# Side-chain swaps in a minibinder against a Microbacterium methyltransferase

Target, methylated-DNA--[protein]-cysteine S-methyltransferase from Microbacterium: MTTPPFDIPEYLAVVSSPIGRLELTSEGHTVTSVTVEDDGALPHDDLPRRSNDVLDEAAAQLCEYFDGARRDFSVPVSANGTAFQRAVWDGLSLVPYGSVISYAELGSNAVGTRSGRAVGRAVAANPLLLLIPSHRVVSASGKVTGFAGSQGVKIKRWLLEHELVAA

Starting minibinder, 76 residues: MTQEEFRERYRARVRGLQGKVPLTPEYVAEIAAEVAKGSGLSLEFLMAEAAKALKEAGFTKPEMLAVFREMERRLQ

The two are predicted to dock like this:
Amino acid sequence: MTTPPFDIPEYLAVVSSPIGRLELTSEGHTVTSVTVEDDGALPHDDLPRRSNDVLDEAAAQLCEYFDGARRDFSVPVSANGTAFQRAVWDGLSLVPYGSVISYAELGSNAVGTRSGRAVGRAVAANPLLLLIPSHRVVSASGKVTGFAGSQGVKIKRWLLEHELVAA
Amino acid sequence: MTQEEFRERYRARVRGLQGKVPLTPEYVAEIAAEVAKGSGLSLEFLMAEAAKALKEAGFTKPEMLAVFREMERRLQ
Repeated sequence: MTTPPFDIPEYLAVVSSPIGRLELTSEGHTVTSVTVEDDGALPHDDLPRRSNDVLDEAAAQLCEYFDGARRDFSVPVSANGTAFQRAVWDGLSLVPYGSVISYAELGSNAVGTRSGRAVGRAVAANPLLLLIPSHRVVSASGKVTGFAGSQGVKIKRWLLEHELVAA
Repeated sequence: MTQEEFRERYRARVRGLQGKVPLTPEYVAEIAAEVAKGSGLSLEFLMAEAAKALKEAGFTKPEMLAVFREMERRLQ
């Protein structure tokens, strides 16, 4: 079953990282997705890689981030989504490096609701891993808020710890 | 208990012991577990708030990571 219009990305790059391979896509001028491998697989492993200037810059910034030399990303991004999703993602982008916000706080600040379920679904739909810092929103309680498998929790914790211990 | 209440209590405990006893990762993680007892606060939240207090107390990166491992052991 297809979801939004099927897209073969115009530009595609793969970057190694401590959390696994990262696939970056671009339409030409912006980064349109950043995806981490799952079980060793990326969405477009069967396609030839073709980078461009924005993906080269994004790859460089990601390497700097993982080396601990970069806290903020400046590459242009394009995140397709509903108005609600985009508002949530904009709110996420305001959470500083090394800080966290609860789902309720994010919802209140970004969209005027403290309902965690709808906000959590929007966070899970983030197309731009790291560039939209969804790892900075956490549950304030021990309640499970969506399930991305054991690798997703592990990746989120790695990213969170990476930022929390930075001086 | 709120995130702010945890941070304030934990910070006060760590500050109160600093200079009086060795603050090993195991001990400060035990303090975090004690302060958070019965709160229902998630591990990720507790780590984020504890990190602020640990930085103020001068913990290094390896020391803070060790604290996170001990907190994970005790709270999960």

The site combined target loops (V100, V138 to G142, and A166) with a helix carrying R157, L160, E161, L164 and V165. The binder met it with helices 3 and 4 and the loop leading into helix 3. Below, residues numbered 100 or higher are the target's, and the rest are the binder's.

All structures and binding outcomes here were computed, not measured. Each design made one swap in the parent sequence, meaning the best sequence up to that point.

## 1. A51V

Predicted binding strength for the A51V variant was far lower than for the parent sequence. A51, in helix 3, had only grazed the target's L164, and with valine there the complex could not be placed reliably. Valine branches close to the backbone and may have been too bulky for the gap, though there was no trustworthy structure to check. Alanine stayed.

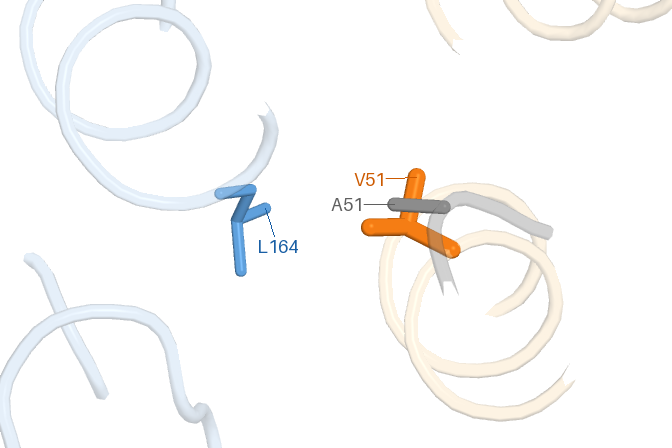
The A51V swap beside target L164, with the old side chain in gray, the new one in orange and the target in blue. Each close-up shows one of several predicted models, with close polar atoms joined by dashes; the text counts only contacts that most of the models share.

## 2. F45M

In this binder, F45M boosted predicted binding by a wide margin. The helix 3 phenylalanine had just brushed V138, S139 and A140, whereas methionine settled against V100, S102, V138 and A140. A flexible nonpolar chain could probably follow this loop surface more closely than a rigid ring could. F45M became part of the parent sequence.

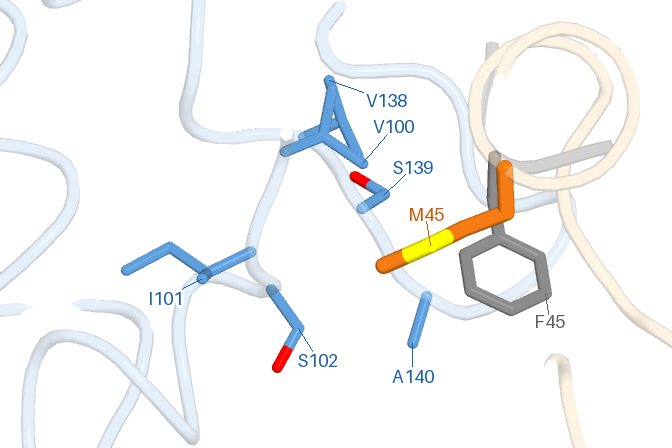
F45M with target residues V100 to S102 and V138 to A140.

## 3. E44Q

Per the model, E44Q probably impaired recognition of the target severely. E44, in helix 3, had rested against V138 and L160 and formed a salt bridge with R157. Glutamine kept the nonpolar contacts and gained a hydrogen bond to the G142 backbone, but lost the bridge.

Nearby, the binder's S42 lost its hydrogen bonds to S139 and A140 and its contact with S141, while E72 ended up near the like-charged E161. Removing one charge seemed to unsettle the neighboring loop contacts too, and the swap was dropped.

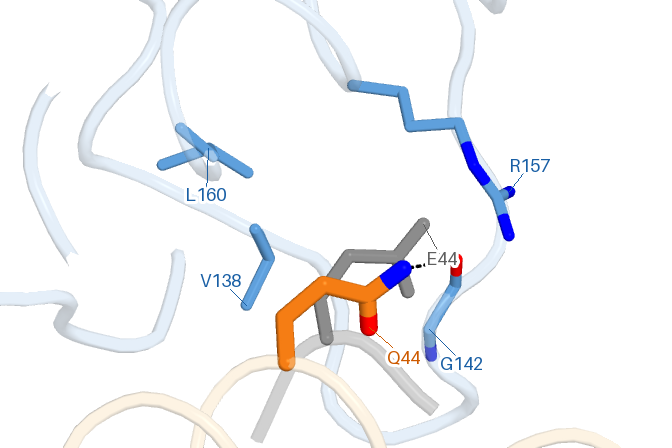
E44Q with target residues V138, G142, R157 and L160.

## 4. K61Y

The K61Y variant was predicted to bind much more weakly than the parent sequence. K61, in helix 4, had lain against V165, and tyrosine reached both V165 and A166. Meanwhile, the binder's K55 traded its hydrogen bond to the A166 backbone for contact with A167. Losing a positive charge near the end of the target chain may have mattered, but the contacts gave no clear explanation. Lysine was retained.

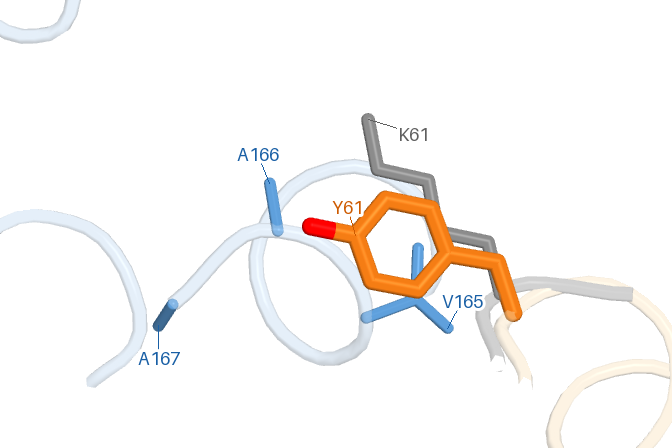
K61Y with target residues V165, A166 and A167.

## 5. Q3R

Q3R improved this binder's predicted binding. Q3, in helix 1, had made no lasting contact with the target. Arginine formed a hydrogen bond to the V100 backbone and a salt bridge with E105, so its length and positive charge apparently brought another helix into the interface. The swap was carried forward, giving Q3R+F45M.

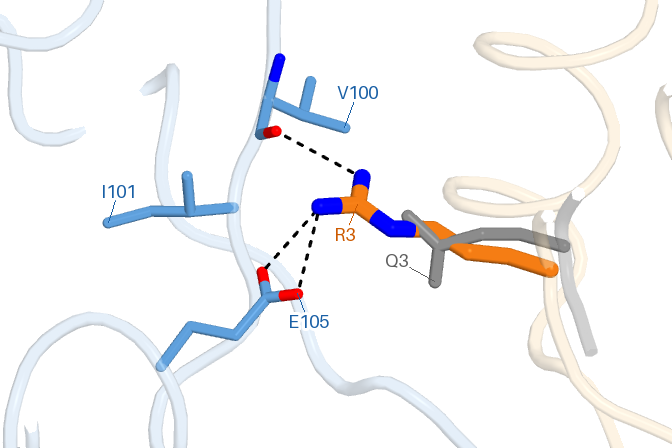
Q3R with target residues V100, I101 and E105.

## 6. R69W

According to the model, R69W probably did serious harm to target recognition. R69, in helix 4, had formed a salt bridge with E161, although it also sat near the positive R157. Tryptophan made no consistent target contact. Neither relief from that like charge nor an added contact between M45 and V138 appeared to make up for the lost bridge, so arginine stayed.

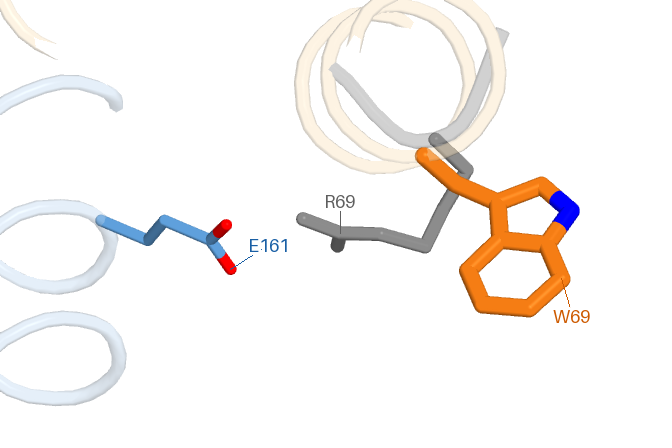
R69W beside target residue E161.

## 7. M45E

Computed binding strength for M45E fell far below that of the parent sequence. Methionine had been lying against S102 and A140, while glutamate touched only V138. The binder's S42 also lost contact with S141, and R69 was no longer close to R157.

A carboxylate is costly to shield from water without a partner, which likely made it a poor match here. Together with the phenylalanine result, this suggested that position 45 needed both flexibility and nonpolar character. Methionine was kept.

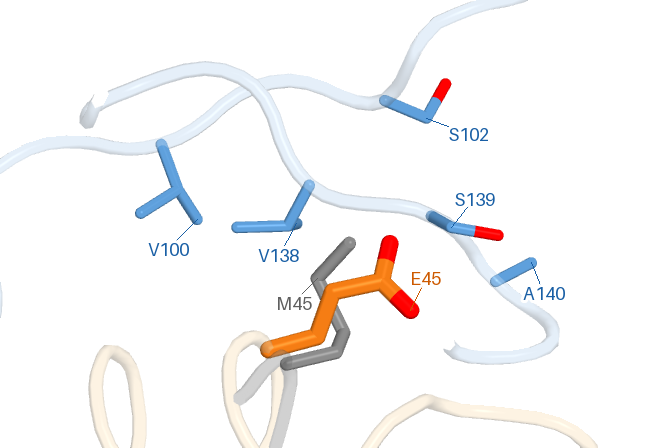
M45E with target residues V100, S102 and V138 to A140.

## 8. R3L

In this binder, R3L reduced predicted binding. Leucine lost both the hydrogen bond to the V100 backbone and the salt bridge with E105, and had no regular target contact, although M45 picked up V138. Neither glutamine nor leucine had engaged this spot, which pointed to arginine's reach and charge as the useful features. R3 remained.

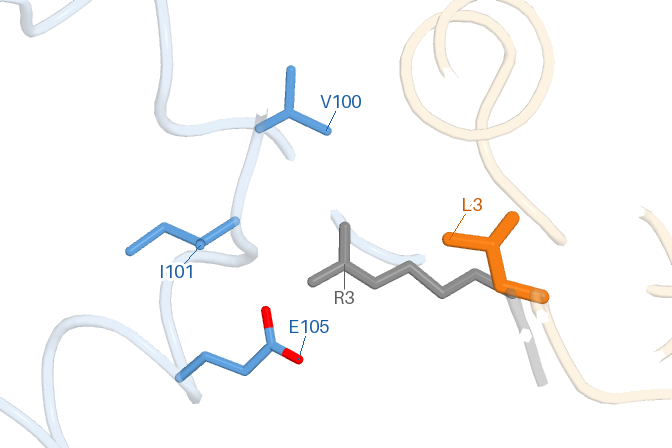
R3L with target residues V100, I101 and E105.

## 9. K55E

The model indicated that K55E probably weakened recognition a great deal. K55, in helix 3, had donated hydrogen bonds to the backbone of L164 and A166 and leaned against V165. Glutamate merely skimmed A167. Backbone carbonyls at the end of a helix suit a positively charged donor, and a carboxylate would be expected to repel them. The swap was discarded.

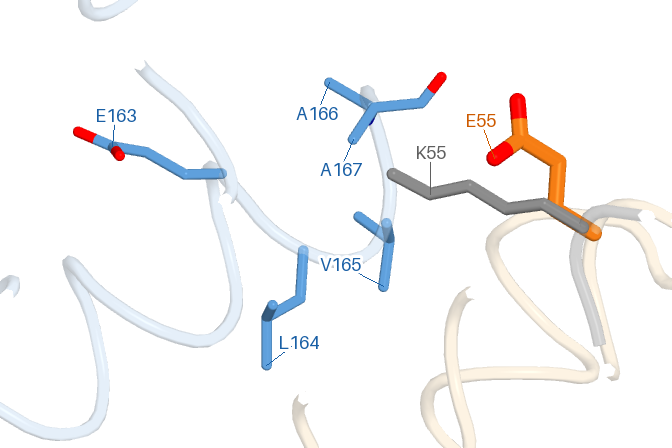
K55E with target residues E163 to A167.

## 10. A53V

Predicted binding for the A53V variant was stronger than for the parent sequence. Neither alanine nor valine at this helix 3 position held any contact with the target, so the interface did not explain the gain. Better packing within the binder was one untested possibility. The parent sequence became Q3R+F45M+A53V.

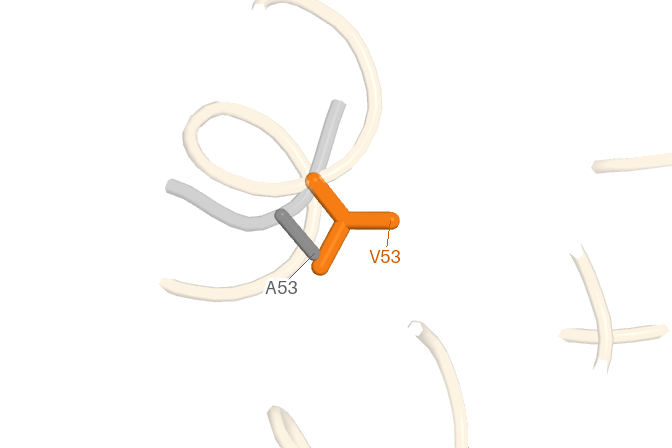
A53V, with no target residue close enough to be drawn.

## 11. L65Y

L65Y left this binder's predicted binding about the same. In helix 4, leucine and tyrosine both lay against E161 and V165, suggesting room for a ring but no benefit from it. K55 again exchanged its A166 hydrogen bond for contact with A167. Since that happened here without a clear penalty, it was unlikely to account for the K61Y result by itself. Leucine stayed.

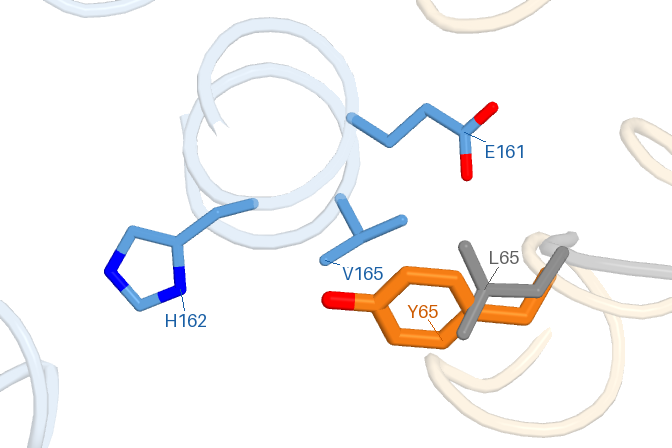
L65Y with target residues E161, H162 and V165.

## 12. L41D

Per the model, L41D probably impaired recognition sharply. L41, in the loop before helix 3, had made only glancing contact with A140 and S141. Aspartate was similarly peripheral, also brushing G142, but the binder's A51 lost its contact with L164. The local contacts hardly explained such a large drop. Leucine may have supported the binder's own fold, and it was retained.

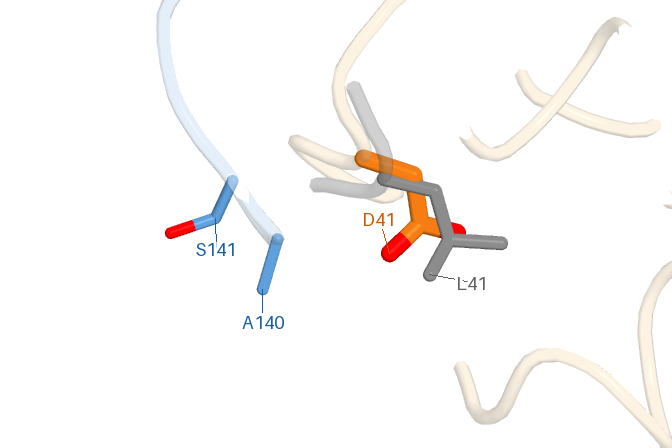
L41D with target residues A140 and S141.

## 13. K61Q

Binding strength for K61Q was predicted to be lower than for the parent sequence. Glutamine touched V165 just as lysine had, and K55 once more gave up its A166 hydrogen bond and met A167. Both replacements at position 61 kept the V165 contact, removed the charge and fared worse. That suggested a role for the positive charge, even without a visible salt bridge. K61 stayed.

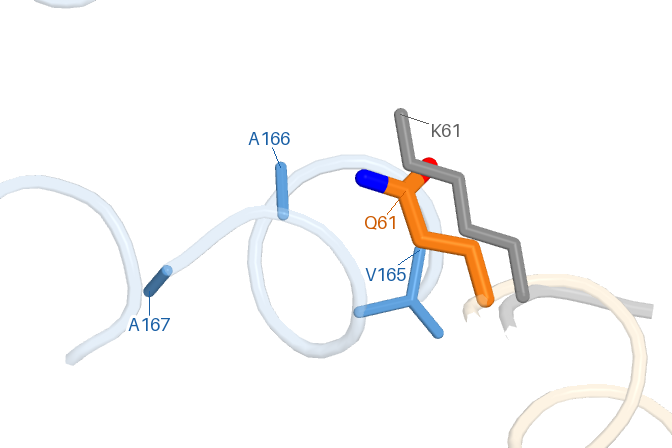
K61Q with target residues V165, A166 and A167.

## 14. E44R

In this binder, E44R cut predicted binding drastically. E44 had been nestled against V138 and L160, though its bridge to R157 was not evident in this parent sequence. With arginine, no dependable binding arrangement emerged. A longer, positive side chain near R157 could have caused both crowding and repulsion. As glutamine had also fared badly, a negative charge seemed preferred here, and E44 was kept.

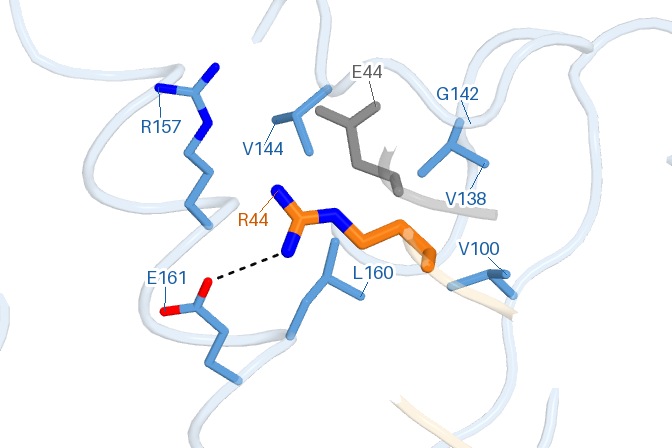
E44R with surrounding target residues, including V138, R157, L160 and E161.

## 15. E72Y

The model suggested that E72Y probably impaired recognition. E72, in helix 4, had formed a salt bridge with R157. Tyrosine instead lay against R157 and E161 and made a hydrogen bond to E161, while the binder's M47 lost its contact with R157. The new interactions apparently did not repay the loss of the charge pair and that packing, so the swap was dropped.

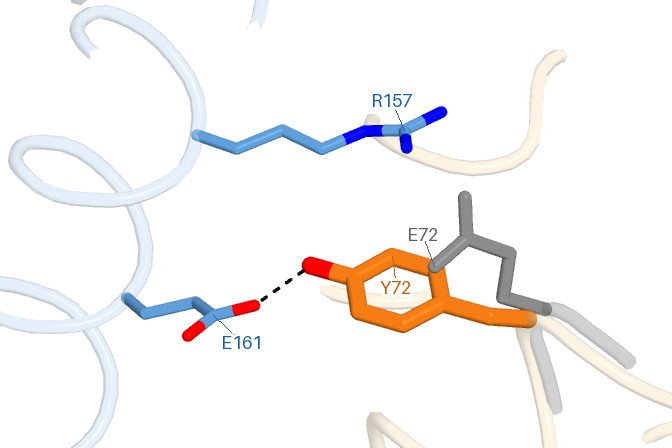
E72Y with target residues R157 and E161.

## 16. M64Q

Predicted binding strength for the M64Q variant was much lower than for the parent sequence. Both side chains at this helix 4 position touched V165, so the contact pattern alone did not explain the drop. Glutamine is similar to methionine in size, but its polar amide probably made a poorer neighbor for valine or for the binder's own core. M64 stayed.

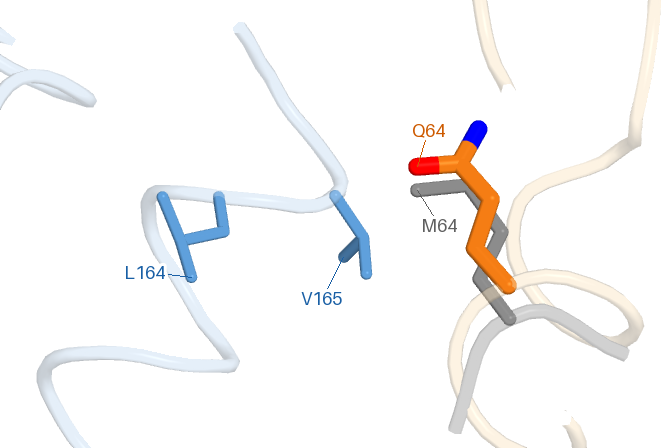
M64Q with target residues L164 and V165.

## The resulting binder

The best design overall was Q3R+F45M+A53V, which was predicted to bind far better than the starting binder and had a confidently modelled interface.

Final sequence: MTREEFRERYRARVRGLQGKVPLTPEYVAEIAAEVAKGSGLSLEMLMAEAAKVLKEAGFTKPEMLAVFREMERRLQ

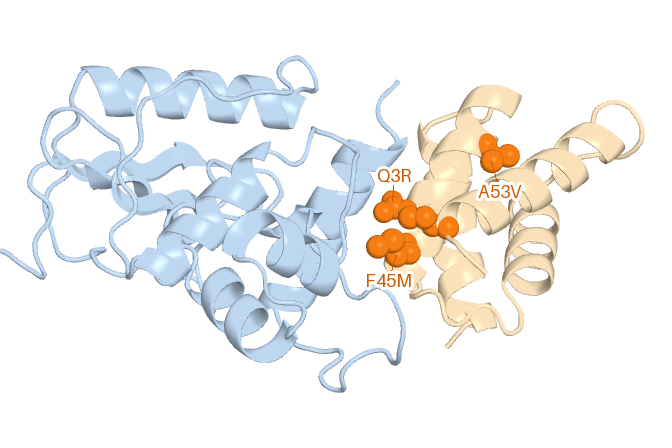
The whole final complex, with the target in pale blue, the binder in pale orange and the side chains changed from the start as orange spheres.

## What this target wanted from a binder

The predictions favored a nonpolar surface around the target's L164 and V165, supplied by the binder's M47, A48, A51, M64, L65 and F68. Position 51 did better small and position 64 nonpolar, while 65 accepted leucine or tyrosine. M47, A48 and F68 were never varied. Against the target loops, flexible methionine was preferred at 45, and S42, also untested, hydrogen-bonded to S139 and A140.

Around that surface, the predictions favored specific charges: glutamate at 44 and 72 near R157, arginine at 69 opposite E161, and lysine at 55 and 61 near the end of the target helix. Arginine at 3 added a hydrogen bond to the V100 backbone, though its bridge to E105 was not seen in the final structure. Leucine at 41 and valine at 53 were also favored, possibly through the binder's fold.

The changes to avoid, going by these predictions, were neutralizing or reversing those charges, putting acids at 41 or 45, making 64 polar, and adding bulk at 51. Aromatic rings did not make up for lost charges, even where they touched more of the target.